The target is a bacterial XRE family transcriptional regulator: MFGDYFKELRKSKDVTQKQIADAIGKSTMLISGIETGKNGPFTEADLESVSEVLSLSEVEKKQLFIEAAKAKGTLPIHLLDYVIKHDEVFCLLEILAQRKLEGTSLTEIVRYAKEIE

The starting binder is a nanobody, numbered sequentially along its chain: QVQLVESGGGLVQAGGSLRLSCAASERIDDLYAAGWFRQAPGKEREFVAAIKLAGFSKDYADSVKGRFTISRDNNKNTISLQMNSLKPEDTAVYYCAATDIRTDGSRLRGYDHWGQGTQVTVSS

Predicted starting complex, target first:
Amino acid sequence: MFGDYFKELRKSKDVTQKQIADAIGKSTMLISGIETGKNGPFTEADLESVSEVLSLSEVEKKQLFIEAAKAKGTLPIHLLDYVIKHDEVFCLLEILAQRKLEGTSLTEIVRYAKEIE
Amino acid sequence: QVQLVESGGGLVQAGGSLRLSCAASERIDDLYAAGWFRQAPGKEREFVAAIKLAGFSKDYADSVKGRFTISRDNNKNTISLQMNSLKPEDTAVYYCAATDIRTDGSRLRGYDHWGQGTQVTVSS
């Protein structure tokens, strides 16, 4: 899944596997392996360099970090740091999970959070 | 504040094709998702197709799968809907929508920005 997404992203910016490989100091074989799913996704350190080579917007960069983290079964590091620092977020997540909120209910919660205060 | 302008609507015979276009006032790279909805006379606005621009995934209503294709053109800053094998039940006003919020792209409530709509009429 990450591999297909990344291949589409890279192609959308007209950037070759070699250009990615050169920018992060890795082989083209590693990049190909990531795109085919033979290798796991980039580390976040490599993702910073990949984002610069691809000239990603803020929205595109957030998506890249999220897709890589999801493929590893985790969250981007900056979100993990945020959650750890805020007990209220643990409480919120537990309520959402216990109530099994999803779909439209989650969308409305996101919209409320964006507009609160 | 993104502004959306639809074009390409019109009258077409059943079995024909139309291509709708949606011009965005901001770069579509700064949007999370864009989509098309439609509203027939006397009916509620319904989902047609969406593209998660940052995520590259596409989604379609069951009634249009295989006949409609949503696409993007970053150079022209547009989102398009190619409509093939049109049927009289496809007659509706078609609305372009966009959002910068990371949400499910198939839900009307997930969109903050809407065009004024373009009429598509499919005759028998």

The site is mostly helical and spans three stretches of the target: Tyr5 to Lys13, Ser57 to Ile66, and Gly103 to Lys114. The binder's CDR1 and CDR2 meet the first two, while CDR3 reaches the last two. All structures and outcomes here are computed from modelled interfaces, not measured.

## Mutant 1

What follows from changing binder Phe56 to Tyr and Asp112 to Pro?

Predicted affinity falls sharply. Originally, Phe56 rests against target Tyr5, Glu8, Leu9 and Ser12, and Asp112 pairs with target Arg111. The mutant cannot be placed reliably, so the added hydroxyl, the lost charge and proline's rigidity all remain suspects.

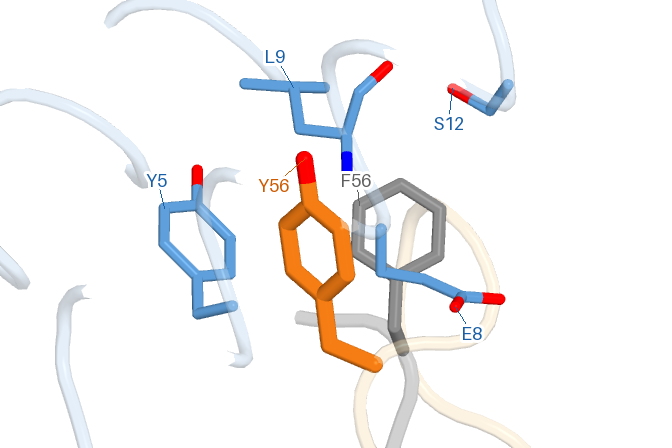
Phe56 to Tyr, overlaid on the earlier pose, with the old side chain gray, the new one orange, and target Tyr5, Glu8, Leu9 and Ser12 blue. These views use one predicted model apiece and draw its polar contacts as dashes; only those that persist from model to model count as bonds in the text.

## Mutant 2

How does Asp29 to Ser in CDR1 fare?

Predicted affinity increases, making this the running best. Serine keeps the backbone hydrogen bond to target Ser57 and gives up a salt bridge to target Lys13. It also removes a negative charge beside target Glu60, a relief that probably outweighs the lost bridge.

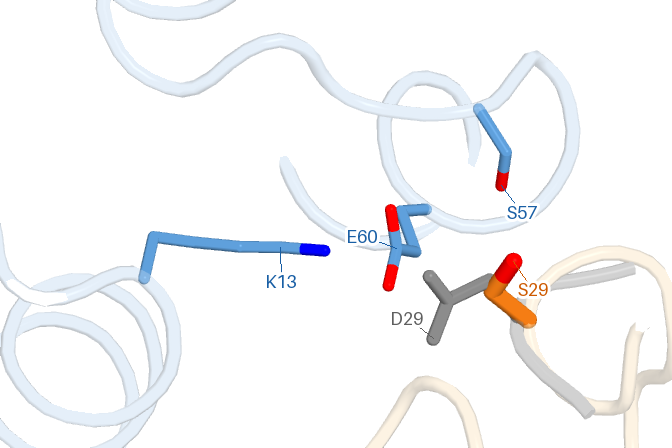
Asp29 to Ser, with target Lys13, Ser57 and Glu60.

## Mutant 3

What do Asp104 to Leu and Arg107 to Tyr do in CDR3?

They bring a large predicted loss. Leu104 meets target Gly103, where aspartate had no steady partner. Tyr107 trades arginine's contact with that glycine for target Thr104, Thr107 and Glu108, hydrogen bonding to the last. These added contacts do not explain the loss.

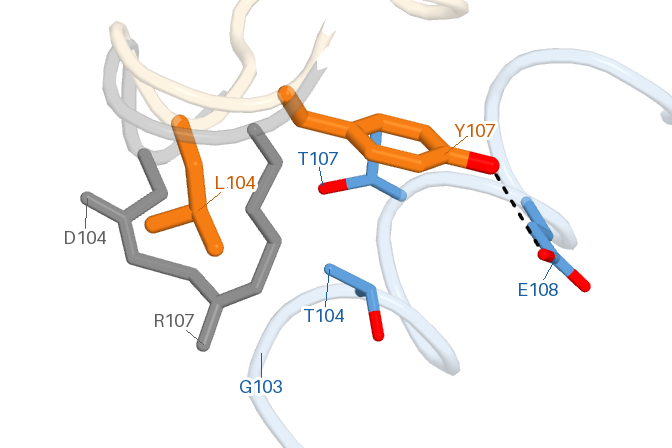
Asp104 to Leu and Arg107 to Tyr, with target Gly103, Thr104, Thr107 and Glu108.

## Mutant 4

What if binder Arg107 to Tyr comes with Arg102 to Phe?

This mutant scores above the running best, and both mutations carry forward. Arg102 hydrogen bonds to target Gln63 but lies near positive target Lys70. Phenylalanine avoids that repulsion and lies against target Lys62, Gln63 and Ile66, which plausibly suit a nonpolar ring. Tyr107 repeats its contacts from mutant 3, though neither mutation can be credited alone.

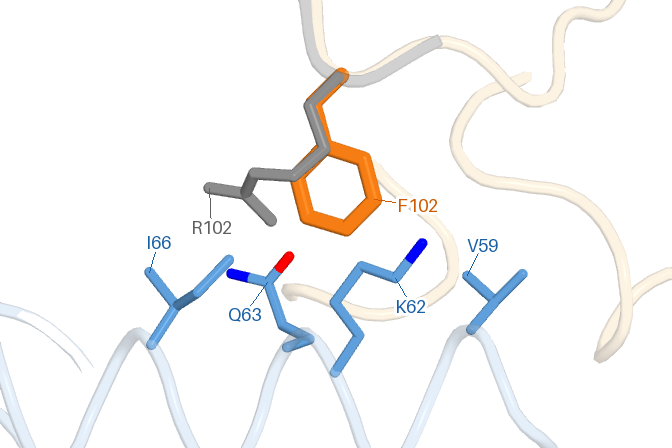
Arg102 to Phe, with target Val59, Lys62, Gln63 and Ile66.

## Mutant 5

Where do Ser29 to Thr and Ile101 to Leu take the binder?

Predicted affinity rises, and both join the running best. Threonine retains the backbone bond to target Ser57 and adds contact with target Glu60 without bringing a charge. Leu101 leans on target Lys114, as isoleucine does. Nearby, binder Thr103 gains contact with target Val110 but loses a hydrogen bond to target Thr107. Improved packing in either loop could be responsible.

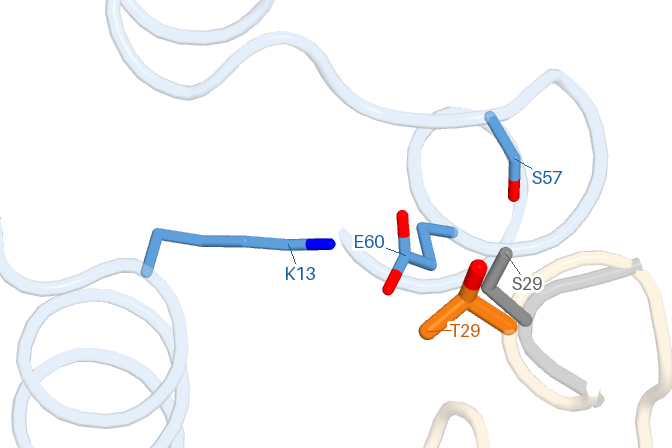
Ser29 to Thr, with target Lys13, Ser57 and Glu60.

## Mutant 6

How does CDR3 respond to Phe102 to Tyr and Thr103 to Asn?

The mutant is expected to be a weaker binder. Phe102 covers target Val59, Lys62, Gln63 and Ile66, whereas tyrosine only grazes Gln63. Thr103 sits against target Thr107 and Val110, whereas asparagine just brushes Thr107. Both replacements are more polar, which may suit these surfaces poorly.

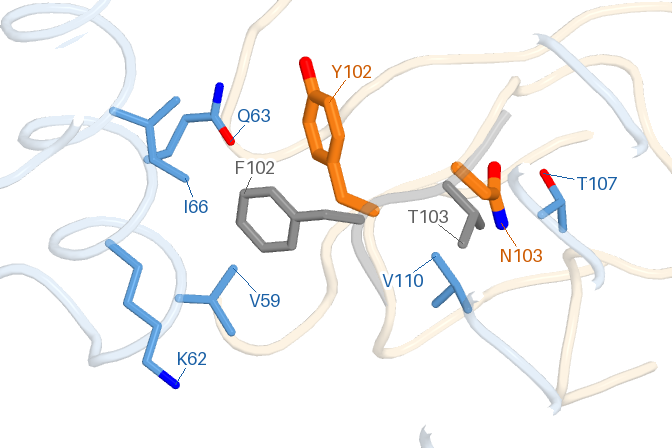
Phe102 to Tyr and Thr103 to Asn, with target Val59, Lys62, Gln63, Ile66, Thr107 and Val110.

## Mutant 7

What happens with Asp30 to Ser and Tyr32 to Val in CDR1?

Predicted affinity decreases greatly. Both positions only skim the target around Val59, before and after. However, binder Thr29 loses target Glu60 and binder Phe102 loses target Ile66, suggesting that one or both original residues help position the loops.

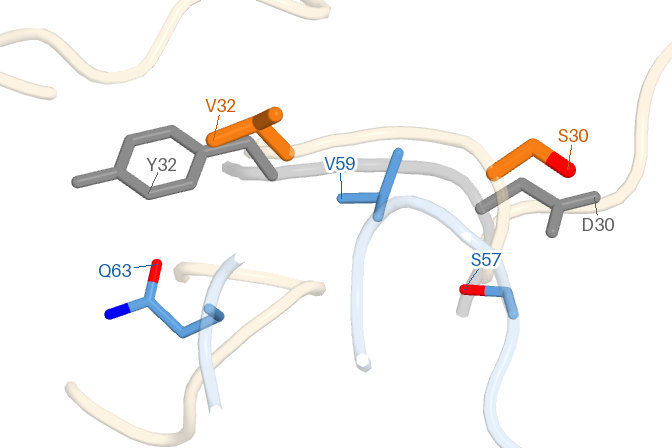
Asp30 to Ser and Tyr32 to Val, with target Ser57, Val59 and Gln63.

## Mutant 8

How do binder Thr29 to Ser and Asp104 to Leu compare with the running best?

Together they score far below it. Serine loses contact with target Glu60. Leu104 still meets target Gly103 but lacks the backbone hydrogen bond that Asp104 now makes to target Thr107. Both mutants containing Leu104 fare badly, which implicates leucine without isolating it.

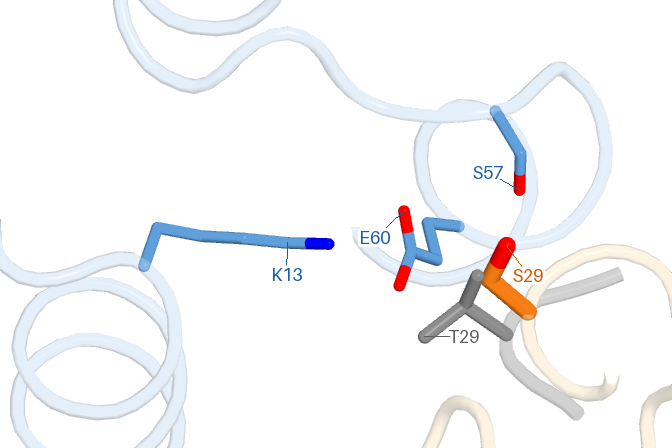
Thr29 to Ser, with target Lys13, Ser57 and Glu60.

## Mutant 9

What is the effect of Gly55 to Arg in CDR2?

Predicted affinity is essentially unchanged, so the running best keeps glycine, which hardly reaches target Tyr5 and Gln63. Arginine lies against Gln63 and forms a salt bridge with target Glu67, but also approaches target Lys70. Attraction and repulsion may cancel.

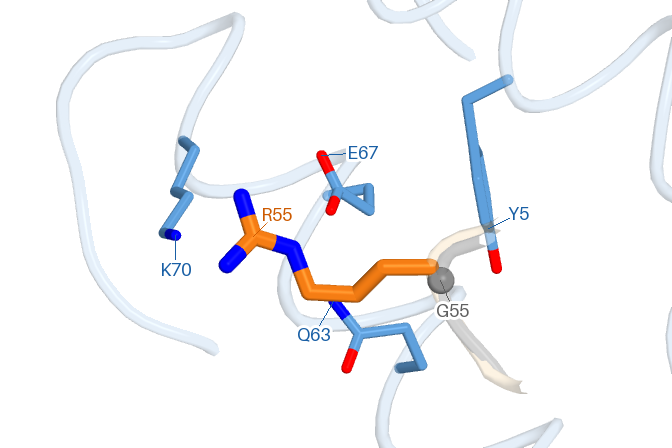
Gly55 to Arg, with target Tyr5, Gln63, Glu67 and Lys70.

## Mutant 10

What comes of pairing binder Thr29 to Ser with Arg109 to Gly?

The predicted loss is large. Serine again gives up target Glu60. Glycine preserves the backbone hydrogen bond to target Arg111 but loses arginine's packing and its salt bridge to target Glu108. A new bridge from binder Asp112 to target Arg111 apparently cannot compensate.

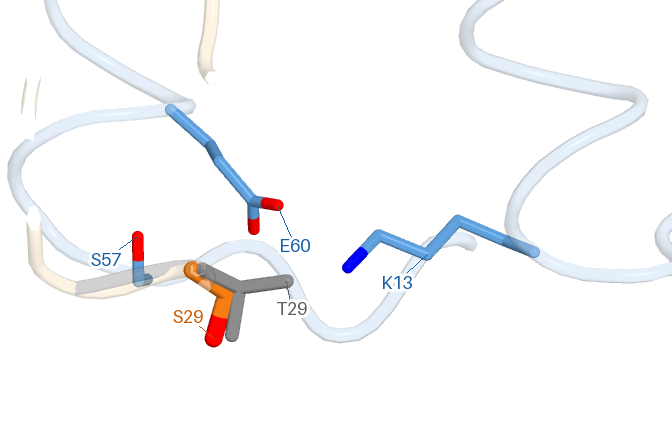
Thr29 to Ser, with target Lys13, Ser57 and Glu60.

## Mutant 11

And binder Arg109 to Gly by itself?

Predicted affinity falls, though less steeply. The bridge to target Glu108 again disappears while the backbone bond survives, so arginine's side chain seems useful despite the nearby charge of target Arg111. The comparison with mutant 10 also favors threonine over serine at binder position 29, at least alongside Gly109.

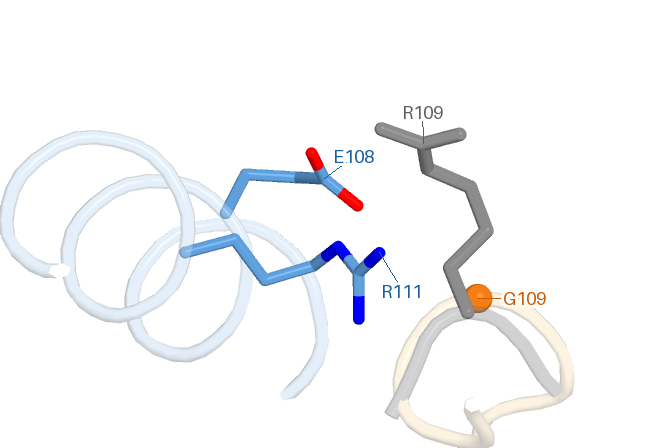
Arg109 to Gly, with target Glu108 and Arg111.

## Mutant 12

How does the binder fare with Tyr32 to Met and Ala54 to Arg?

It is expected to be a much weaker binder. In the running best, Ala54 sits against target Gln63, while Tyr32 lightly touches target Val59 and Gln63. Arginine might crowd that spot, but the mutant has no dependable pose in which to check.

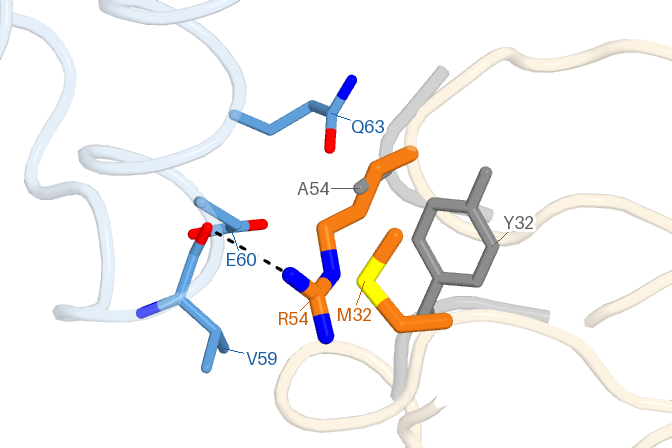
Tyr32 to Met and Ala54 to Arg, with target Val59, Glu60 and Gln63.

## Mutant 13

What about binder Tyr32 to Leu with Gly110 to Gln?

This pair scores far below the running best. Gly110 only grazes target Thr107, and the mutant's placement is too uncertain to describe new contacts. Every replacement of Tyr32 so far accompanies a large predicted loss, hinting at a structural role, although losing glycine's flexibility could also matter.

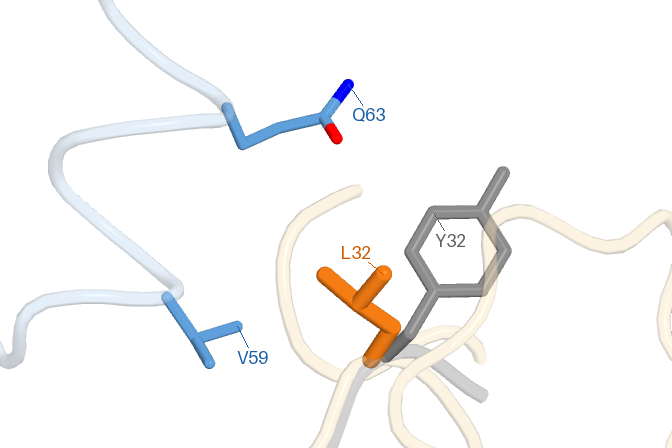
Tyr32 to Leu, with target Val59 and Gln63.

## Mutant 14

What results from binder Phe56 to Tyr and Arg109 to Met?

Predicted affinity decreases steeply. Of phenylalanine's partners on the target helix, tyrosine keeps only Glu8, perhaps because its hydroxyl fits poorly. Methionine lies along target Thr104, Thr107 and Glu108 but cannot form a salt bridge, and binder Tyr107 loses its hold on target Thr107 and Glu108. Either mutation could be to blame.

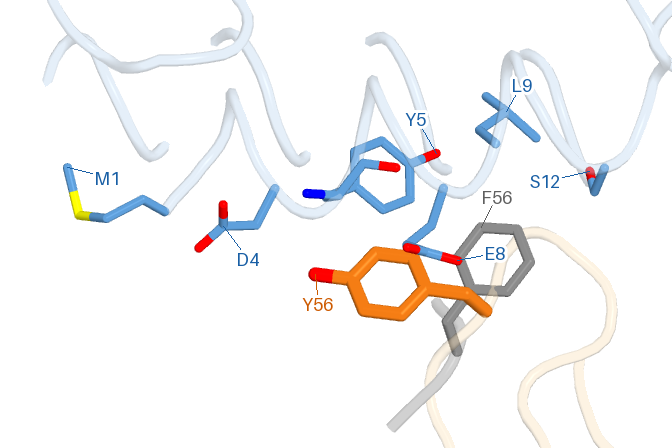
Phe56 to Tyr, with target Tyr5, Glu8, Leu9 and Ser12.

## Mutant 15

What does Thr103 to Lys do in CDR3?

It causes a large predicted loss. Compact threonine fits against target Thr107 and Val110, while long, charged lysine scarcely meets Thr107. Binder Phe102 also loses target Gln63 and Ile66, and binder Arg109 loses packing against target Glu108, so threonine probably helps seat the whole loop.

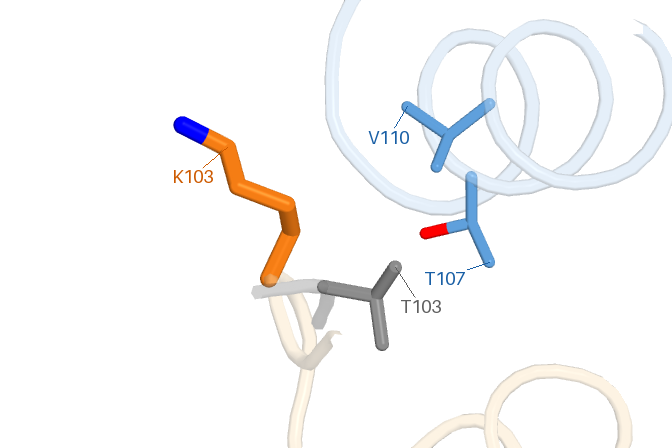
Thr103 to Lys, with target Thr107 and Val110.

## Mutant 16

How do binder Gly55 to Asp and Phe102 to Tyr turn out?

Predicted affinity falls a long way. Aspartate gains contact with target Tyr5 and Gln63 but puts negative charge near target Glu67. Tyrosine retains only target Lys62 from phenylalanine's broad patch. Repulsion and lost packing may both contribute.

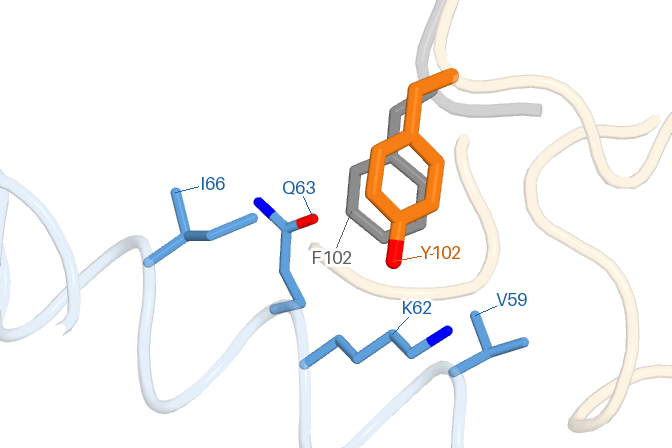
Phe102 to Tyr, with target Val59, Lys62, Gln63 and Ile66.

## Mutant 17

What if binder Phe102 to Tyr comes with Leu101 to His?

The mutant scores below the running best. Histidine keeps leucine's contact with target Lys114, but tyrosine holds only target Ile66, and binder Thr103 leaves target Thr107 and Val110. Contact at binder position 102 shrinks in every Tyr102 mutant, suggesting an unwelcome hydroxyl, though that mutation is never tested alone.

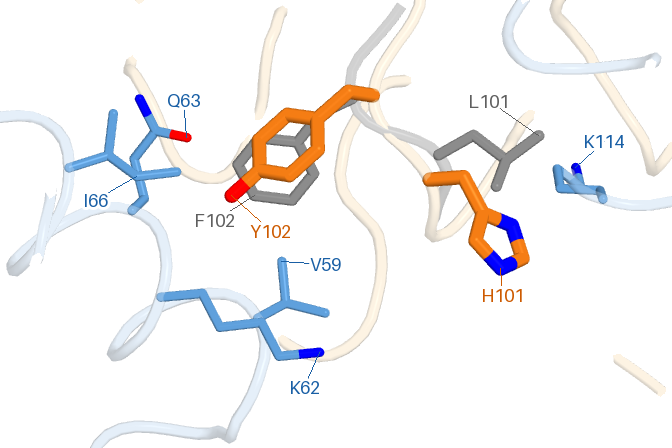
Leu101 to His and Phe102 to Tyr, with target Val59, Lys62, Gln63, Ile66 and Lys114.

## What the predictions favor

The overall best is mutant 5, expected to be a much stronger binder than the start. It carries Asp29 to Thr, Ile101 to Leu, Arg102 to Phe and Arg107 to Tyr.

Its sequence is: QVQLVESGGGLVQAGGSLRLSCAASERITDLYAAGWFRQAPGKEREFVAAIKLAGFSKDYADSVKGRFTISRDNNKNTISLQMNSLKPEDTAVYYCAATDLFTDGSYLRGYDHWGQGTQVTVSS

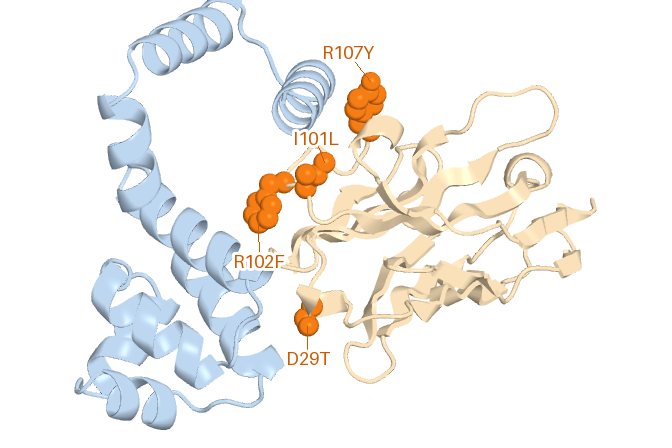
The final complex, with the target pale blue, the binder pale orange and side chains that differ from the start as orange spheres.

The predictions favor plain aromatic rings at binder positions 56 and 102, facing the target helices around Leu9 and Ile66, respectively. Binder position 29 does best small and neutral beside target Glu60, preferably as threonine. In CDR3, single mutations support compact Thr103 against target Thr107 and Val110, and positive Arg109 opposite target Glu108. Binder Leu101 packs against target Lys114, and binder Tyr107 hydrogen bonds to target Glu108, though their separate contributions are unknown.

The predictions argue against lysine at binder position 103 and glycine at 109. On the less certain evidence of paired mutations, they also favor keeping binder Tyr32, Ala54 and Asp104, and avoiding tyrosine at 56 or 102 and negative charge at 55.